Scientist: A tryptophan sits among the helices of this binding site, near a phenylalanine and an acidic loop. The target is the HigA family addiction module antidote protein from Sutterella, and the binder is a nanobody.

The target sequence is MAQQNKGKGRSRRSGSGSTKGQNTLQHPGAVLAQILEDTPTALAAKWFSLSEAELLAVLEGRAPMTAAMAQQAGAVFGTGSAPWLEMQSAWDAAHAETNAPQH

The starting nanobody is QWQLVESGGGLVQAGGSLRLSCTASGFTGIYVGMGWYRQTAGNEREWVAFIFNSGPAMYADSVKGRFTISRDNAKNTVYLQMNSLKPEDTAVYYCAAKELLLGRGILVVNKYWGQGTPVTVSS

Predicted structure:
Amino acid sequence: MAQQNKGKGRSRRSGSGSTKGQNTLQHPGAVLAQILEDTPTALAAKWFSLSEAELLAVLEGRAPMTAAMAQQAGAVFGTGSAPWLEMQSAWDAAHAETNAPQH
Amino acid sequence: QWQLVESGGGLVQAGGSLRLSCTASGFTGIYVGMGWYRQTAGNEREWVAFIFNSGPAMYADSVKGRFTISRDNAKNTVYLQMNSLKPEDTAVYYCAAKELLLGRGILVVNKYWGQGTPVTVSS
């Protein structure tokens, strides 16, 4: 795995610890958290018509991204809702099996 | 071939104004938003403002009411209008952009930086 996807150099965080290659499923909230990054959580919660606690639960993967959230993310980021819903469905399918801390 | 090209920095007296611009090109994914960060020597980059493709503008508390971010989607350009500048606003200002790549069942967020444009606010 010496090959990086950088043409002239390696990434600033040039580790092989990318989550993409080892556990490819991400909760859609993790992607949303990367996009929001420095946006204050209280402000982002207003965009999604959620309480701050509800938004944090989704960002931390403790609650599902709802269809309403996926619609809003699709509108705000220009993606449409489908990619968000597909990620949540894949997450749910993977975690409907006996993944360790289900109960 | 993605690029972020910044302009508009310079020297200005306290109380003055500057307008920064940043033009993005070469994205292959979905362009979700752009924002501004600033950095003084020896410190981490500090978030200043961000605007999503179809969302509202966001500001750090230190610049709220003085700075305005806006966008021209036809030109893939964002602007930072900086009014009522203070000496503590002196920094190198960096444009940052976020791109979302679709894969099979995944979304990948990439972040890109401009070269930086220096702003000096003299008293």

How do they meet?

Colleague: The binder's Phe52, in CDR2, rests against that tryptophan, target Trp47, along with Ile35, Leu36 and Phe77. In CDR3, binder Lys98 and Lys111 form salt bridges with target Glu37. All the structures and binding effects here come from computation, not measurement. Each variant is compared with the incumbent, the best design so far.

Scientist: Binder Ile106, in CDR3, only grazes target Thr24 and Met87. What does I106P do?

Colleague: The modelled interface is essentially unchanged, so the starting design stays. Proline leans on target Gln26, apparently to little advantage.

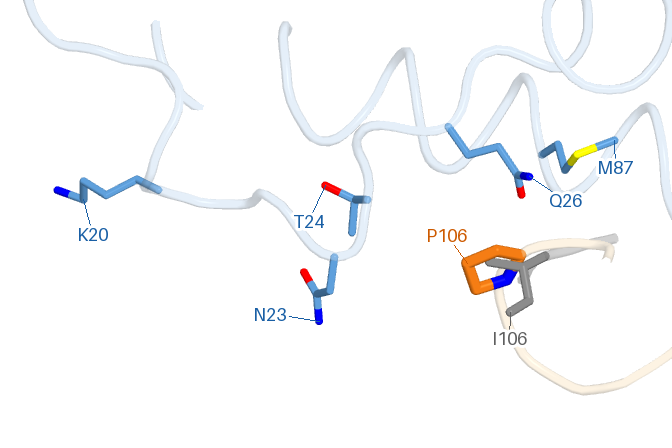
I106P is shown near target Thr24, Gln26 and Met87, with the old side chain gray, the new one orange and target residues blue. These views use one predicted model apiece and draw its polar contacts as dashes; the text follows the consensus of the predictions, so the two can differ.

Scientist: In CDR2, binder Ser54 touches target Val76, and their backbones share a hydrogen bond. What about S54D?

Colleague: It comes out about level and is not kept. Aspartate still touches Val76, and losing the backbone bond has no evident net cost.

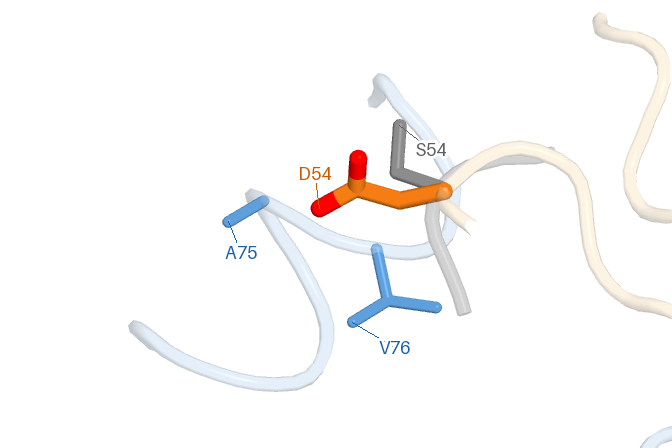
S54D is shown beside target Ala75 and Val76.

Scientist: Binder Leu107, in CDR3, lies against target Val31, Pro83, Trp84 and Met87. How does L107Y fare?

Colleague: The modelled interface improves greatly, and this becomes the incumbent. Tyrosine stays against Pro83 and Met87 and hydrogen-bonds to target Glu86, while its backbone bonds to target Gln26. A ring that covers nonpolar surface and offers a hydroxyl to a carboxylate probably outweighs the lost packing on Val31 and Trp84, and between binder Leu100 and target Ile35.

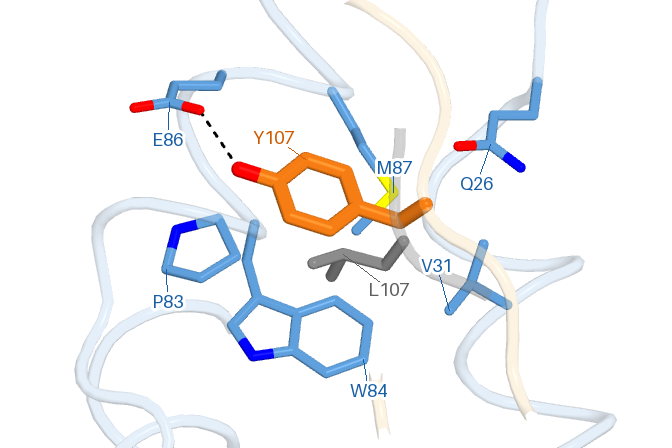
L107Y is shown among target Gln26, Pro83, Glu86 and Met87.

Scientist: Binder Lys111 has that salt bridge to target Glu37. What happens with K111Y?

Colleague: The modelled interface deteriorates, so lysine stays. Tyrosine hydrogen-bonds to Glu37 and the backbone of target Gln34, but carries no charge, and binder Lys98 also loses its packing and salt bridge with Glu37. Neutral hydrogen bonds seem a poor exchange for charge pairing here.

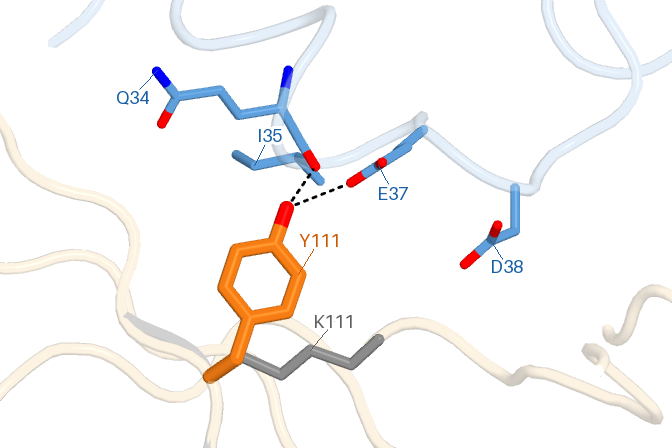
K111Y is shown with target Gln34 and Glu37.

Scientist: Binder Tyr107 contacts target Gln26, Pro83, Glu86 and Met87. What if Y107F removes its hydroxyl?

Colleague: That makes the modelled interface deteriorate, and tyrosine is retained. Phenylalanine keeps the Gln26 backbone bond and covers the same residues leucine does, but cannot hydrogen-bond to Glu86. That is the likely cause, although binder Asn53 also slips off target Gly78.

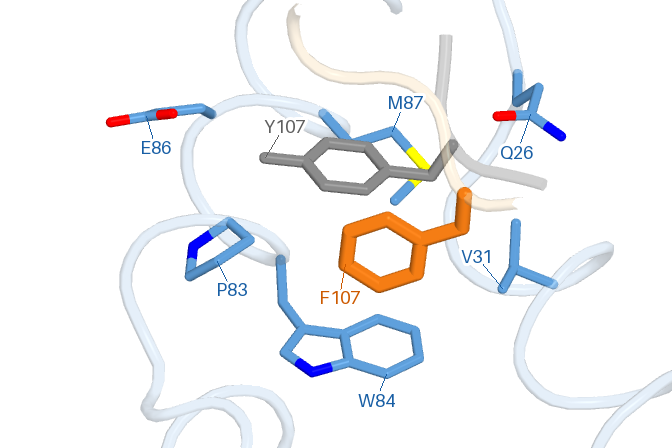
Y107F is shown among target Val31, Pro83, Trp84, Glu86 and Met87.

Scientist: Binder Gly103, in CDR3, has no lasting contact with the target. What does G103I bring?

Colleague: The modelled interface improves, and Ile103 joins Tyr107 in the incumbent. Isoleucine makes no persistent contact either, so the contacts do not explain the gain. Replacing a flexible glycine might restrict the loop's shape, but that is conjecture.

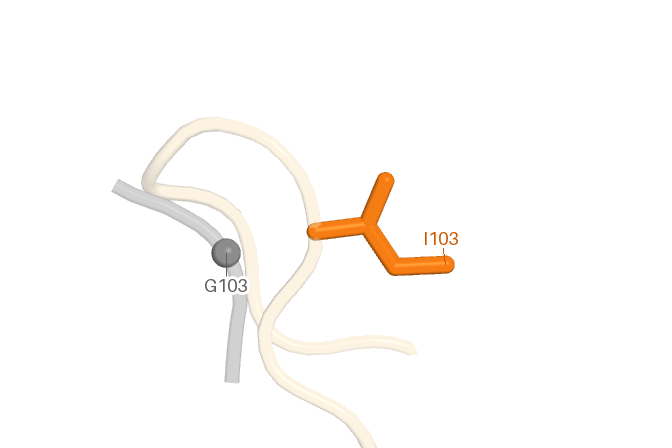
G103I is shown with no target residue near enough to draw.

Scientist: Binder Ser54 still has its backbone bond to target Val76. How about S54N?

Colleague: There is no appreciable change, and serine stays. Asparagine preserves that bond, touches Val76 and adds a hydrogen bond to the backbone of target Ala75. The added bond may merely replace one with water.

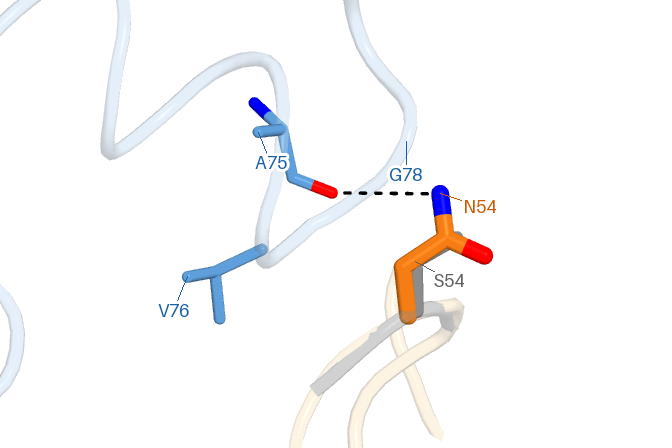
S54N is shown near target Ala75, Val76 and Gly78.

Scientist: In CDR1, binder Val32 sits against target Phe77. What follows from V32Y?

Colleague: The modelled interface deteriorates sharply, so the incumbent stands. Tyrosine touches target Ile35 as well as Phe77, but CDR2 contacts shift. Binder Phe52 leaves target Val76, binder Asn53 leaves Phe77, and binder Ser54 trades its backbone bond to Val76 for a side-chain bond and packing. The ring is probably too bulky for this space and displaces its neighbours.

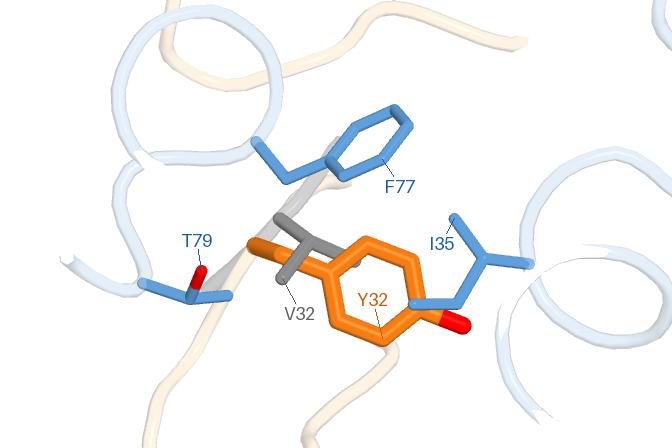
V32Y is shown with target Ile35, Phe77 and Thr79.

Scientist: Binder Ile106 now rests on target Thr24. What does I106R do?

Colleague: The modelled interface holds steady, and the substitution is not adopted. Arginine hydrogen-bonds to the backbone of target Leu25 and lies along Gln26. Pinning down such a flexible side chain may cost about as much as those contacts give.

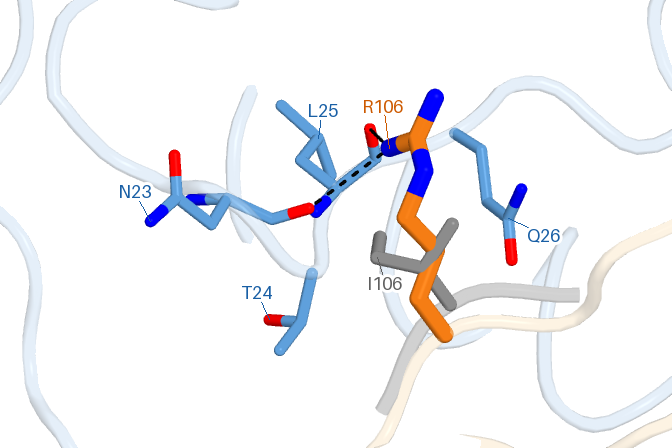
I106R is shown beside target Thr24, Leu25 and Gln26.

Scientist: With Ile103 present, binder Tyr107 still bonds to target Gln26 and Glu86 and covers Pro83 and Met87. How does Y107F fare in this background?

Colleague: Again the modelled interface deteriorates, and tyrosine stays. Phenylalanine preserves the backbone bond and the packing, losing only the bond to Glu86. This points more cleanly to the hydroxyl as the useful feature.

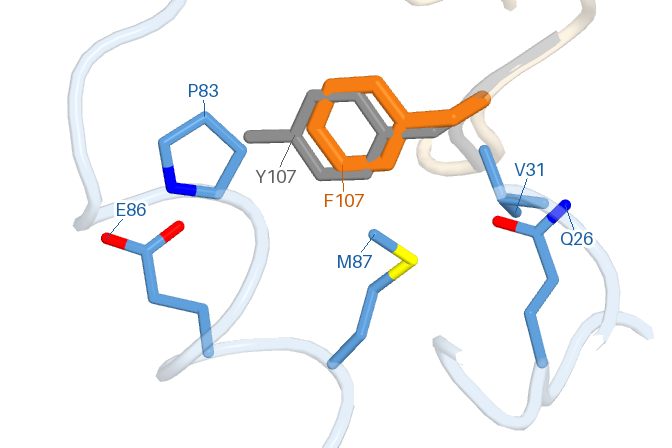
Y107F is shown with target Gln26, Pro83, Glu86 and Met87.

Scientist: Binder Ser54 holds target Val76 backbone to backbone. What if S54G takes away its side chain?

Colleague: The result is much the same, leaving the incumbent in place. Glycine makes the same backbone bond, though binder Asn53 loses touch with target Phe77. Together with aspartate and asparagine, this suggests the side chain at 54 matters little.

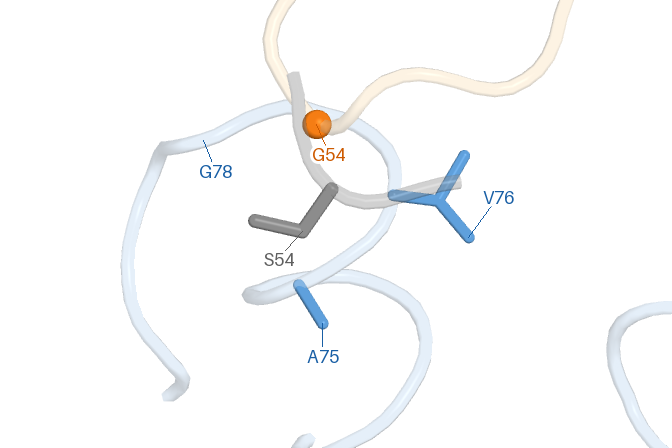
S54G is shown near target Ala75, Val76 and Gly78.

Scientist: Binder Leu100, in CDR3, just brushes target Val31 and Thr79. And L100V?

Colleague: With valine the modelled interface deteriorates, so leucine remains. Valine actually gains packing against target Ile35, so the contacts leave the loss unexplained. Branching close to the backbone might suit this loop less well.

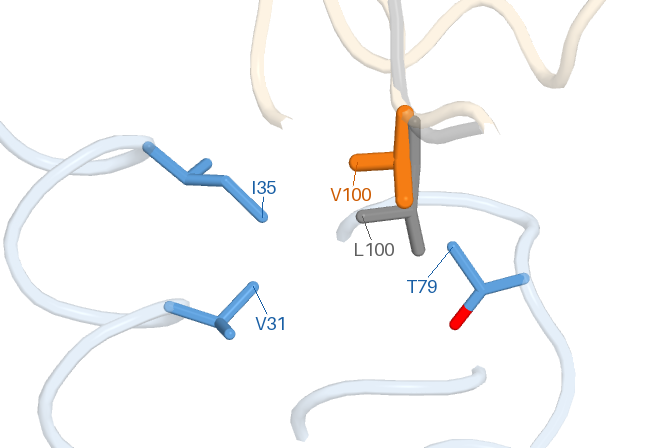
L100V is shown among target Val31, Ile35 and Thr79.

Scientist: Back at binder Ile106, against target Thr24, what does I106Q give?

Colleague: Neither a gain nor a loss to speak of, and isoleucine stays. Glutamine hydrogen-bonds to the backbones of target Asn23 and Thr24, touching both and Gln26. This stretch of the target may be too mobile to reward extra contacts.

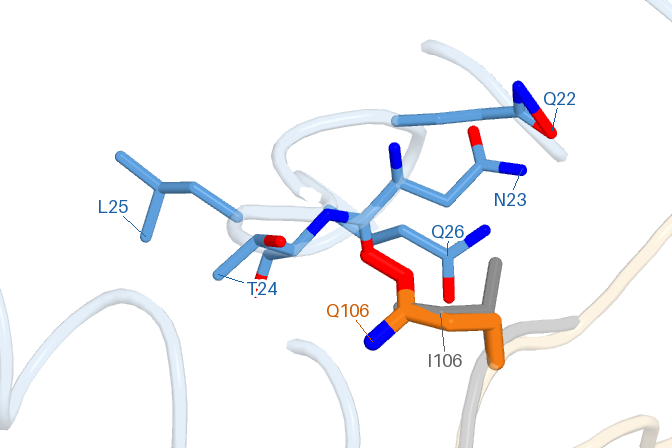
I106Q is shown alongside target Asn23, Thr24 and Gln26.

Scientist: Binder Met58, in CDR2, presses on target Thr39, Leu43 and Trp47. What is the effect of M58S?

Colleague: The modelled interface improves, and Ser58 is carried forward. Serine only skims target Thr39, Pro40 and Leu43. Elsewhere, binder Ser54 gains hydrogen bonds to the backbones of target Ala75 and Val76, plus packing on Val76. Binder Phe52 and Gly55 lose their Val76 contacts, and binder Lys111 loses packing on target Glu37 while keeping the salt bridge. The smaller residue may let CDR2 settle more comfortably, though these mixed changes establish no single cause.

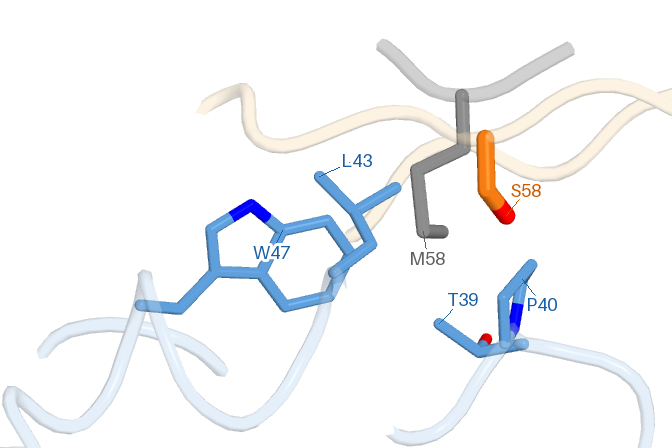
M58S is shown with target Thr39, Pro40, Leu43 and Trp47.

Scientist: Binder Asn53, also in CDR2, lies against target Phe77 and Gly78. What about N53H?

Colleague: The modelled interface is about as good as before, so asparagine stays. Histidine touches the same residues, and binder Pro56 picks up target Val76. Either side chain seems able to do this job.

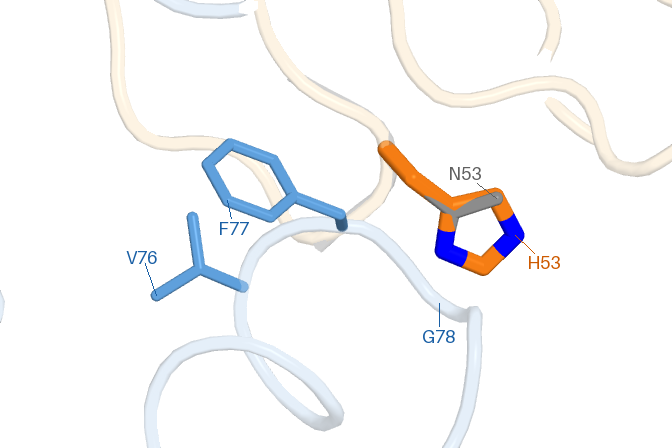
N53H is shown beside target Val76, Phe77 and Gly78.

Scientist: In this incumbent, binder Ile106 has no consistent target contact. How does I106W do?

Colleague: It makes no real difference and is not kept. Tryptophan reaches target Thr24 and Gln26, but as with proline, arginine and glutamine, contact with this edge of the site appears to add little.

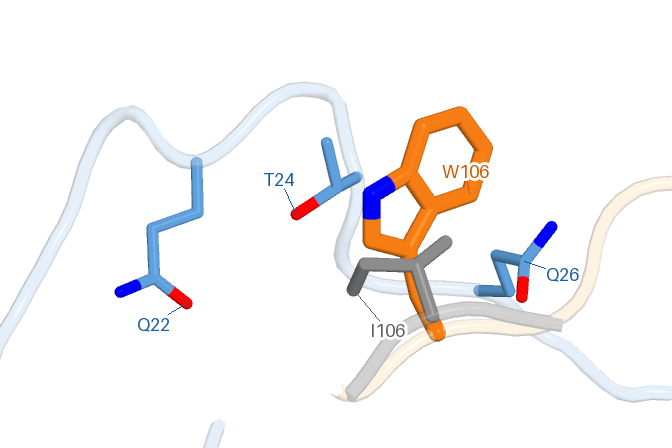
I106W is shown near target Gln22, Thr24 and Gln26.

Scientist: Which design is best overall?

Colleague: The one carrying M58S, G103I and L107Y. Its modelled interface improves greatly on the start and is predicted with confidence.

Its sequence is QWQLVESGGGLVQAGGSLRLSCTASGFTGIYVGMGWYRQTAGNEREWVAFIFNSGPASYADSVKGRFTISRDNAKNTVYLQMNSLKPEDTAVYYCAAKELLLIRGIYVVNKYWGQGTPVTVSS

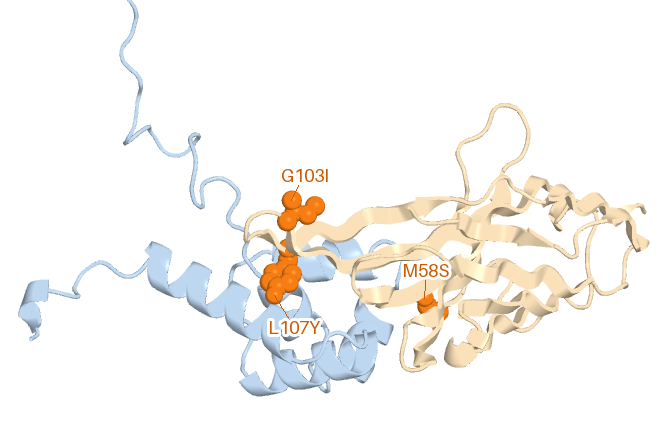
The whole complex is shown with the target pale blue, the binder pale orange and the side chains from M58S, G103I and L107Y as orange spheres.

Scientist: So what does this target want from a binder?

Colleague: The predictions favor a nonpolar core, with binder Phe52 against target Ile35, Leu36, Trp47 and Phe77, flanked by binder Val32, Pro56 and Val109. Around it, they favor partners for the target's acids: binder Lys98 and Lys111 for Glu37, and tyrosine at binder 107, whose hydroxyl reaches Glu86 while its ring covers target Pro83 and Met87. From the binder's framework, Tyr37 and its own Trp47 meet target Asp38. Of these binder positions, only 32, 107 and 111 are tested by substitution.

The predictions also prefer serine to methionine at binder 58 and isoleucine to glycine at 103, for less certain reasons. Binder positions 53, 54 and 106 tolerate the substitutions tried without rewarding them. What the predictions disfavor is a bulky tyrosine at 32, valine in place of leucine at 100, and giving up either the hydroxyl at 107 or the positive charge at 111.